Interviewer: The target is a dinitrogenase iron-molybdenum cofactor biosynthesis domain-containing protein from Bacteroidales, possibly a single domain of it: MYRIAIASSNGENVDLHFAQAASFLIYEITKDGVDFIDDRPVVLPEKEHVHNEENMDAVIELLNDCVAVFVLKIGMRSSRQLYARGLKSFEVSYPLHHIFRTLVDNLQRGKIKVL

The starting binder is this nanobody: QVQLVESGGGLVQAGDSLRLSCAASGRIDSGYATAWFRQAPGKEREFVAAILFLYYVRYYADSVRGRFTISKDNAKNTVNLRMNSLKSEDTAIYYCAAIRGTSFFLVAIASQDDYWGQGTQVTVSS

A model of the two together, with the target as the first chain:
């Protein structure tokens, strides 16, 4: 089993850009289905309203138990920084249930690699 | 039009396990989740656990996470709540509900389209 982070405003669709996500929804993927873990807010200094490279460390620590993050869009620099810290990023625009079905099916078929 | 019937309640001792079942008398649309709520005497009804039908996403209240397991039996068209390591504070009437909604992190979605069972008593003695 493993955890993923999703940038979603409604828990139905991946609809948030990485830099615009005020929080991430955390799910645990198992062979039996999916467990919702929590909604993790991104804590930023009050004077800073956008993500930057120094805020990247805070997001990486926030998601340190996750192997992947699903977002609507992510900049190449941010994606590379996440990858260097072991967090794969995926740009998707479809419903969360498509993500869950794919990931659960892959686990049931014994695929070792995440995603 | 759906009827929900809970079963499996009873009197048990602290540390015991119990399994509740919720049987549905009709088809529940994929836009619903099946959820368990509970209400202790003199307290507000509180959320326990839920499962979405479309892809079986499970949600738990923090007070029961790790002790309770929600699951769906498609063959019997039932949603089950396995309750392990029961405590006296788990004593309550447990209600099964079909809740129309697409997001369960928005707790307390009371809706006129929801379906509720009549409840089953669980009593945990020390």
């Amino acid at each position: 089993m493993y955890r993923i982070a999703i940038a979603s405003s409604n828990g139905e669709n991946v609809d948030l850009h990485f830099a615009q996500a005020a929080s991430f929804l955390i799910y645990e993927i198992t062979k039996d289905g999916v467990d919702f873990i929590d909604d993790r807010p991104v804590v930023l200094p009050e004077k800073e309203h956008v993500h930057n490279e120094e805020n990247m460390d805070a997001v990486i620590e926030l998601l340190n138990d996750c192997v992947a993050v699903f977002v609507l869009k992510i900049g190449m620099r941010s994606s590379r920084q996440l990858y260097a810290r072991g967090l794969k990023s995926f740009e998707v625009s479809y419903p969360l249930h498509h993500i869950f079905r794919t990931l659960v099916d892959n686990l049931q078929r014994g695929k070792i690699k995440v995603l | 039009q759906v009827q929900l019937v809970e079963s499996g309640g009873g009197l048990v001792q602290a540390g015991d396990s119990l399994r509740l079942s919720c049987a549905a008398s009709g088809r529940i649309d994929s836009g619903y989740a099946t959820a368990w709520f509970r209400q202790a005497p003199g307290k507000e009804r509180e959320f326990v656990a839920a499962i979405l039908f479309l892809y079986y996403v499970r949600y738990y209240a923090d007070s029961v996470r790790g002790r309770f397991t929600i699951s769906k039996d498609n063959a019997k068209n039932t949603v089950n709540l396995r309750m392990n390591s029961l405590k006296s504070e788990d004593t309550a009437i447990y209600y099964c509900a079909a809740i129309r909604g697409t997001s369960f992190f928005l707790v307390a979605i009371a809706s006129q389209d929801d379906y509720w069972g009549q409840g089953t008593q669980v009593t945990v003695s020390s």

With each chain numbered sequentially, where do they meet?

Designer: The binder's CDR2 runs along a target strand from Gly33 to Phe36 and reaches helix residues His97 and Phe100. Its CDR3 lies by the target loop from Ser9 to Glu12. These structures, and every change in binding, are computed predictions that no measurement has confirmed. Each candidate is compared with the reference, the best design so far.

Interviewer: What comes of tryptophan in place of the binder's Tyr55, with asparagine in place of Phe105?

Designer: Predicted binding is essentially unchanged, so the reference stays. Position 55, in CDR2, trades contact with the target's His97 for Phe100, plausibly an even exchange of aromatic partners. Neither residue at 105, in CDR3, holds a steady contact.

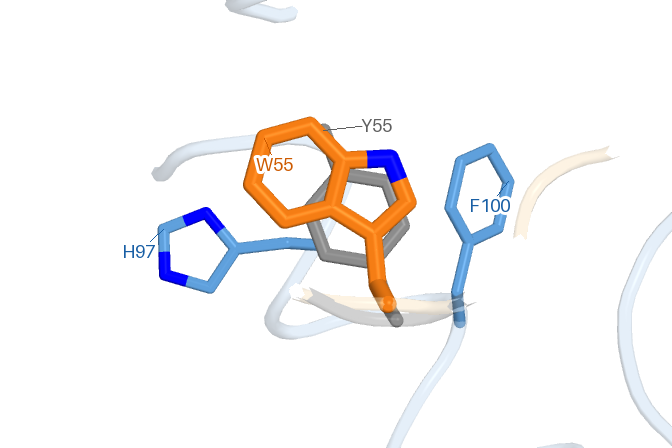
Tryptophan in place of Tyr55 near His97 and Phe100, with the old side chain gray, the new one orange and target residues blue. In every panel, a dashed line is a polar contact in that particular model; the text counts only contacts that most of the models share.

Interviewer: And threonine in place of Arg58, with glycine in place of Ser103?

Designer: That is predicted to weaken binding greatly, and is dropped. Arg58, in CDR2, forms a salt bridge with the target's Asp35, hydrogen-bonds to Thr30, rests against Gly33 and pairs its backbone with Val34 and Phe36. Ser103, in CDR3, only grazes the target's Asn10 and Glu12. The candidate has no reliable placement. I suspect the lost arginine, though both changed together.

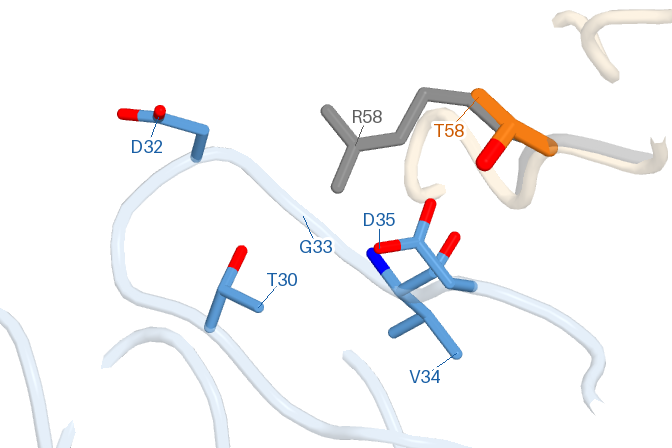
Threonine in place of Arg58, overlaid on the reference pose, with target Thr30 and Asp32 to Asp35.

Interviewer: What about tryptophan in place of Phe105, alone?

Designer: It is predicted to bind worse, so phenylalanine stays. Phe105 has no steady target contact, yet with tryptophan the complex becomes uncertain. The larger ring may be hard to accommodate, but the contacts don't establish that.

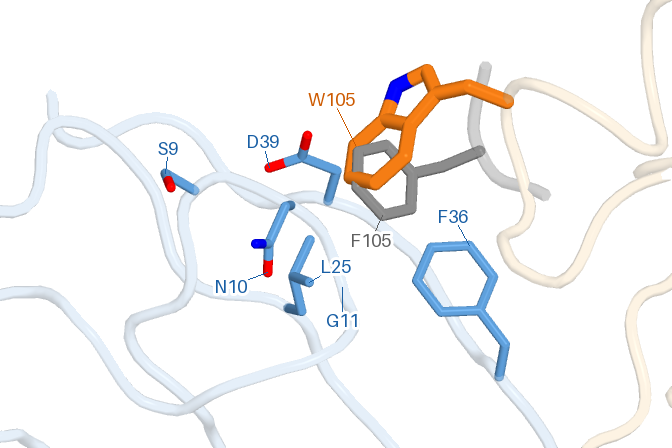
Tryptophan in place of Phe105, with target Ser9, Asn10, Gly11, Leu25, Phe36 and Asp39.

Interviewer: How does isoleucine in place of Leu54 fare with arginine in place of Tyr59?

Designer: Predicted binding is about the same, and neither CDR2 mutation is kept. Position 54 loses its faint touch on the target's His97 and Arg101. Arg59 lies against the target's Phe36 as tyrosine does, perhaps because its long, flat-ended side chain can also cover a ring.

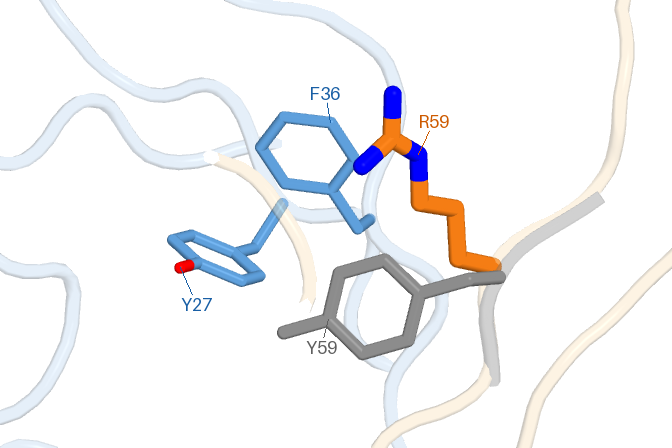
Arginine in place of Tyr59, beside target Tyr27 and Phe36.

Interviewer: Suppose alanine goes in place of both Tyr55 and Asp114?

Designer: Predicted binding is improved, making this the reference. Tyr55 meets the target's His97, while Ala55 meets both His97 and Phe100, so a small side chain may let CDR2 settle closer to the helix. Position 114, in CDR3, has no steady contact either way, but removing its charge could also contribute.

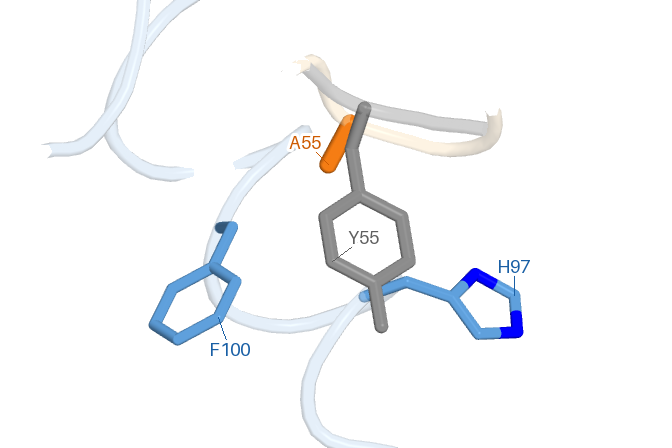
Alanine in place of Tyr55, beside target His97 and Phe100.

Interviewer: What happens with isoleucine in place of Leu54, serine in place of Gly101 and methionine in place of Ala108?

Designer: Together they are predicted to strengthen binding, and all join the reference. Ile54 keeps leucine's contact with the target's His97 but loses a backbone hydrogen bond to Arg101. CDR3 positions 101 and 108 make no steady contact before or after. Elsewhere, the binder's Tyr59 gains contact with the target's Tyr27, while Thr102 loses its hydrogen bond to the target's Glu12. That mixed exchange singles out no mutation.

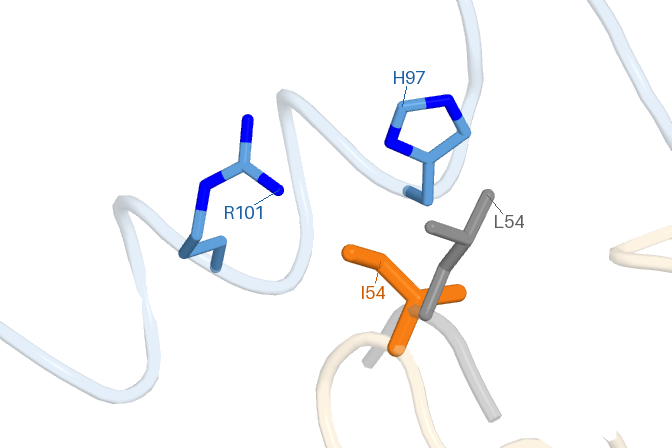
Isoleucine in place of Leu54, near target His97 and Arg101.

Interviewer: And phenylalanine in place of Arg58, by itself?

Designer: It is predicted to diminish binding severely and is discarded. In the reference, arginine bridges to the target's Asp35, hydrogen-bonds to the Asp32 backbone and maintains the strand pairing. With phenylalanine, no dependable arrangement emerges. This isolates position 58 and suggests that bulk cannot replace charge and hydrogen-bond donors beside that acidic patch.

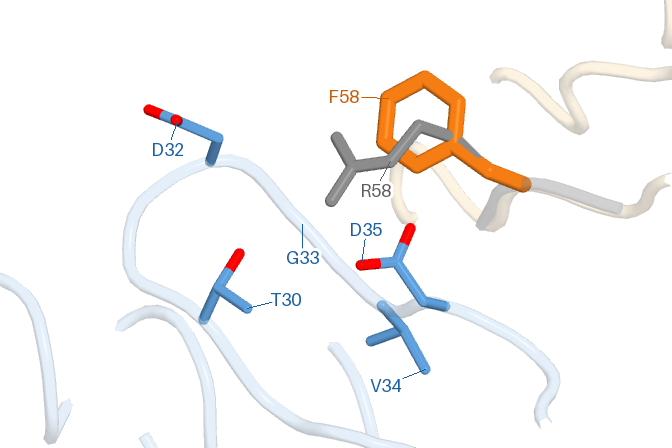
Phenylalanine in place of Arg58, with target Thr30 and Asp32 to Asp35.

Interviewer: What of valine in place of Leu52, with proline in place of Phe104?

Designer: This candidate is predicted to bind better and becomes the reference. Pro104, in CDR3, sits against the target's Gly11, whereas phenylalanine has no steady partner. Glycine leaves the backbone exposed to a compact ring, and proline may also stiffen CDR3. Position 52, in CDR2, makes no lasting contact with either side chain, though it could help indirectly.

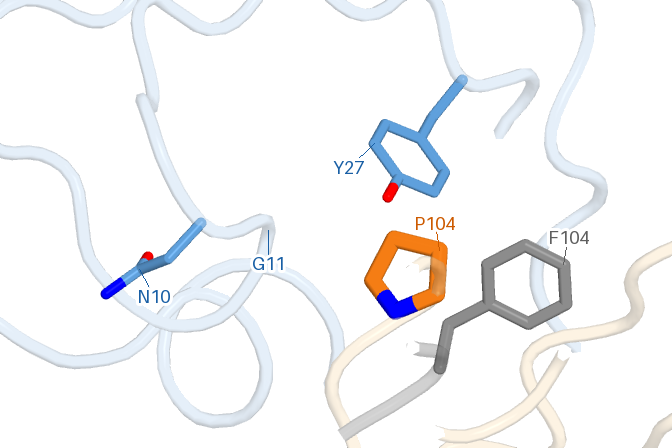
Proline in place of Phe104, with target Asn10, Gly11 and Tyr27.

Interviewer: How about serine in place of Ile109?

Designer: That is predicted to boost binding, so the reference takes it on. Neither residue at this CDR3 position steadily touches the target, leaving the gain unexplained by contacts. A small polar residue might suit the loop's shape or exposure to water.

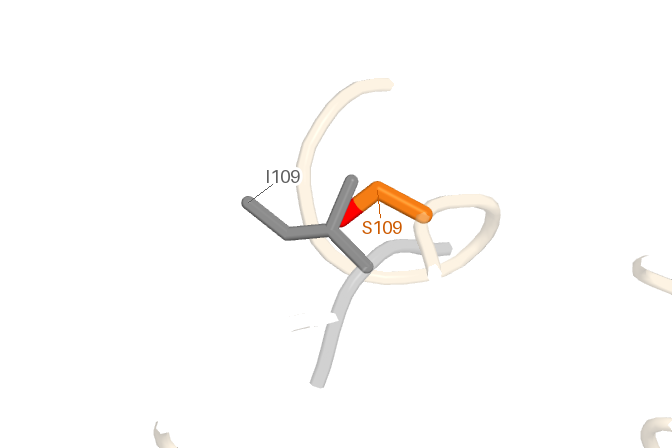
Serine in place of Ile109, with no target residue close enough to draw.

Interviewer: What does isoleucine in place of Gly31 do?

Designer: Predicted binding is reduced, and glycine stays. This CDR1 position has no steady contact either way, but the interface shifts. The binder's Pro104 gains contact with the target's Glu12, and Phe105 with Gly11 and Leu25. Meanwhile, Tyr59 loses its packing and hydrogen bond with the target's Tyr27, and Ser101 its hydrogen bond to Glu12, both bonds present in the current reference. Those losses may outweigh the gains.

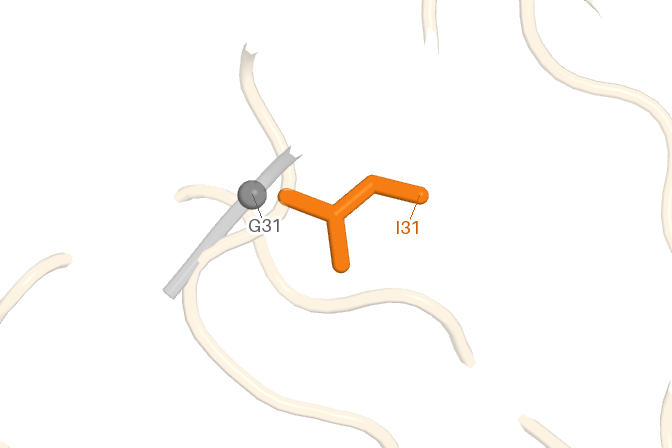
Isoleucine in place of Gly31, with no target residue within drawing range.

Interviewer: Take glycine in place of Tyr56, leucine in place of Arg58 and serine in place of Pro104.

Designer: The combination is predicted to bind far worse and is set aside. In the reference, CDR2's Tyr56 pairs its backbone with the target's Val34, Arg58 forms salt bridges with Asp32 and Asp35, and Pro104 covers Gly11. The candidate cannot be placed with confidence. Leucine lacks the charge, and the other mutations may loosen both loops.

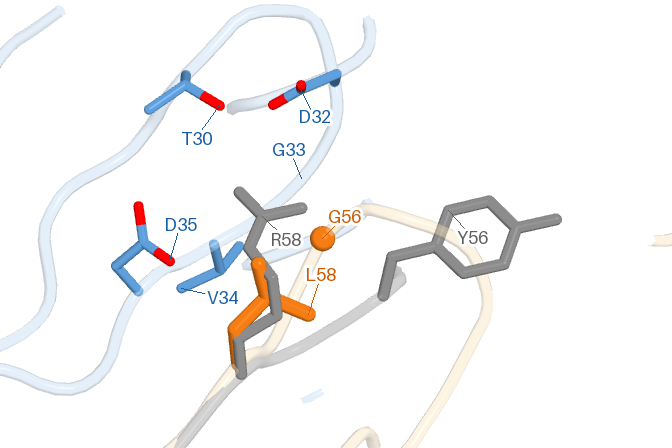
Leucine in place of Arg58 and glycine in place of Tyr56, overlaid on the reference pose, with target Thr30 and Asp32 to Asp35.

Interviewer: And tyrosine in place of Ser103, with leucine in place of Pro104?

Designer: Predicted binding is sharply reduced, so neither is kept. Ser103 now hydrogen-bonds to the backbone of the target's Asn10 and nestles against Glu12, whereas tyrosine only brushes Glu12. Leu104 still meets Gly11, but the binder's Phe105 loses contact with Asn10. Larger side chains may fit this close approach poorly.

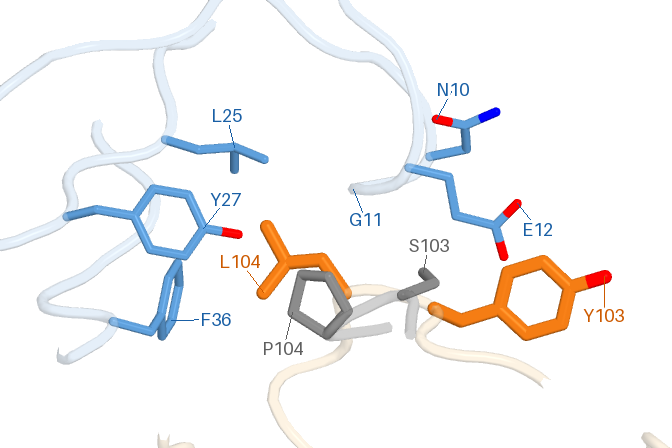
Tyrosine in place of Ser103 and leucine in place of Pro104, with target Asn10 to Glu12, Leu25, Tyr27 and Phe36.

Interviewer: What follows from asparagine in place of Tyr56 and valine in place of Leu106?

Designer: The pair is predicted to strengthen binding and enters the reference. Asn56 preserves the backbone pairing with the target's Val34 and adds a hydrogen bond to the Asp32 backbone, a natural role for a short polar residue. Position 106, in CDR3, has no steady contact before or after, but neighbouring Phe105 gains one with the target's Gly11. Either mutation could be responsible.

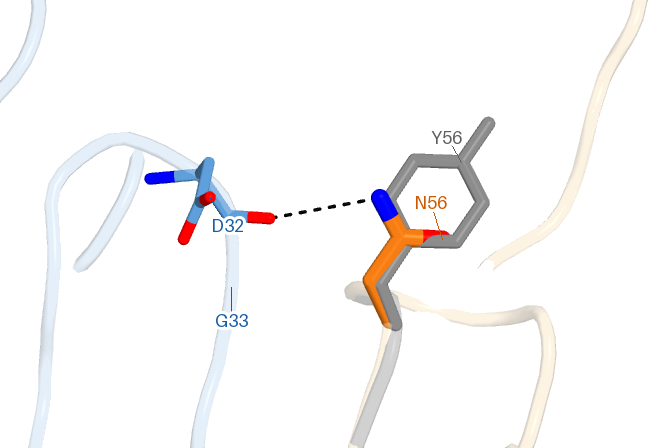
Asparagine in place of Tyr56, beside target Asp32 and Gly33.

Interviewer: What about glycine in place of Ser101, with leucine in place of Ser103?

Designer: They are predicted to diminish binding greatly, so the serines stay. Gly101 loses the hydrogen bond to the target's Glu12. Leu103 touches Asn10 but gives up serine's bond to that backbone and its contact with Glu12. The binder's Asn56 also loses its bond to the target's Asp32. Small hydroxyl groups seem well suited to the polar Asn10 loop.

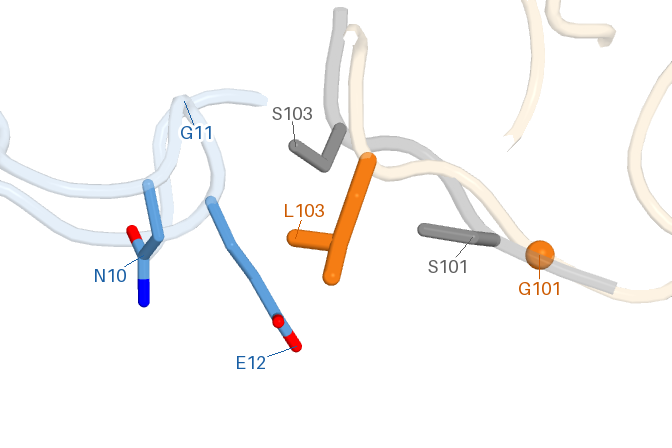
Glycine in place of Ser101 and leucine in place of Ser103, with target Asn10, Gly11 and Glu12.

Interviewer: And isoleucine in place of both Gly31 and Val107?

Designer: Predicted binding is roughly unchanged, and the reference stands. Neither position steadily contacts the target, before or after. Ile31 alone reduced predicted binding earlier, so its effect may depend on the updated reference or on Ile107 in CDR3.

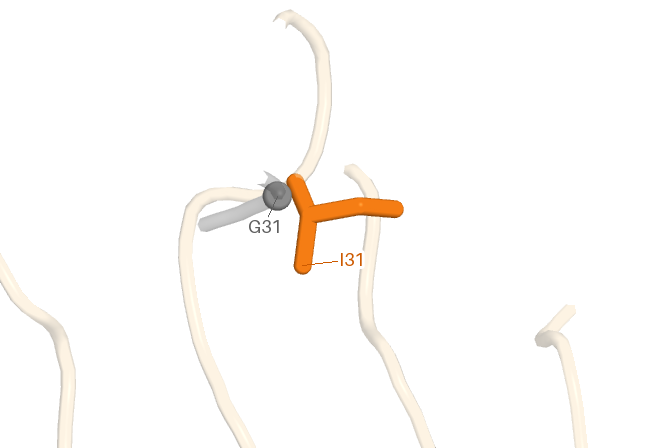
Isoleucine in place of Gly31, with no target residue near enough to show.

Interviewer: Consider glycine in place of Arg58, isoleucine in place of Thr102 and arginine in place of Ser103.

Designer: That candidate is predicted to bind much worse and is rejected. Thr102 only skims the target's Gly11 and Glu12, but the other mutations remove the arginine that bridges to Asp32 and Asp35 and the serine that bonds to Asn10. No trustworthy complex results, plausibly because both loops are disturbed.

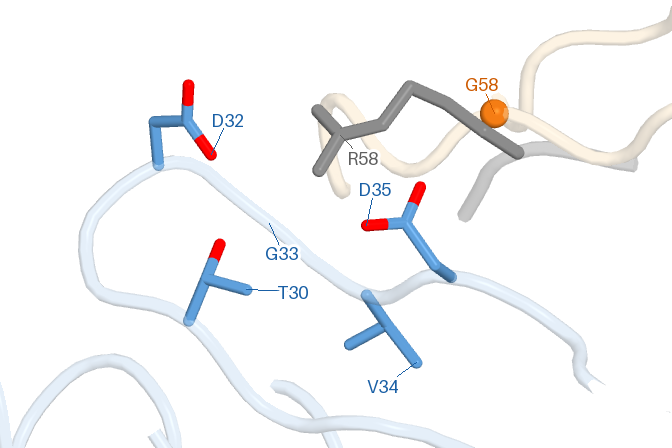
Glycine in place of Arg58, overlaid on the reference pose, with target Thr30 and Asp32 to Asp35.

Interviewer: How does glutamate in place of Ala55 do with glutamine in place of Arg58?

Designer: Predicted binding is heavily reduced, so the reference holds. Glu55 keeps contact with the target's Phe100 and adds a salt bridge to Arg101. Gln58 retains the backbone pairing with Val34 and Phe36 but loses the salt bridges, the Gly33 contact and the bond to the Asp32 backbone, which Asn56 also loses. Strand pairing apparently isn't enough, though glutamate may share the blame.

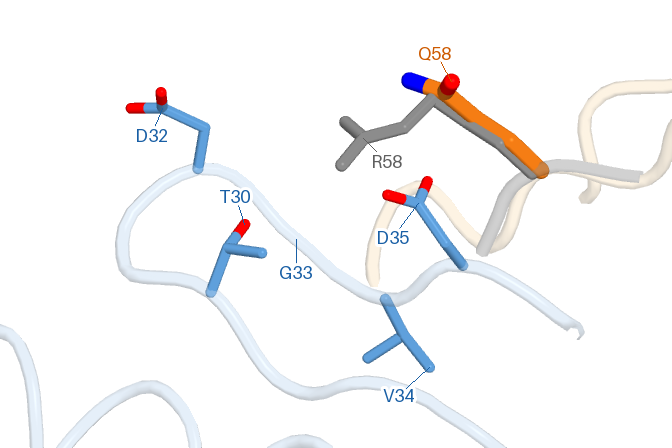
Glutamine in place of Arg58, with target Thr30 and Asp32 to Asp35.

Interviewer: Which design comes out best overall?

Designer: The reference that gained Asn56 and Val106. It also carries Val52, Ile54, Ala55, Ser101, Pro104, Met108, Ser109 and Ala114. It is predicted to bind far better than the start, with a confidently modelled interface: QVQLVESGGGLVQAGDSLRLSCAASGRIDSGYATAWFRQAPGKEREFVAAIVFIANVRYYADSVRGRFTISKDNAKNTVNLRMNSLKSEDTAIYYCAAIRSTSPFVVMSASQDAYWGQGTQVTVSS

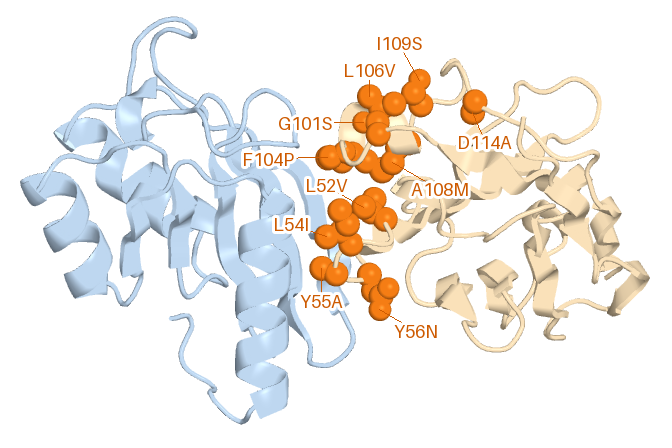
The final complex, with the target pale blue, the binder pale orange and side chains that differ from the start as orange spheres.

Interviewer: So what does this target want from a binder?

Designer: The predictions favor a CDR2 that pairs its backbone with the target's Val34 and Phe36, with Arg58 facing Asp32 and Asp35. Short, polar Asn56 and framework Arg65 add hydrogen bonds to the target backbone. Nonpolar Ile54, Ala55 and Val57 cover the target's His97, Phe100 and Val34, while Tyr59 offers a ring and hydroxyl to Tyr27 and lies against Phe36.

In CDR3, they favor small hydrogen-bonding residues, Ser101 and Ser103, against the target's Glu12 and Asn10, with compact Pro104 and aromatic Phe105 by Gly11. They disfavor replacing Arg58 with an uncharged residue or enlarging Phe105 to tryptophan. Replacing Ser103 also looks risky, although it never changes alone.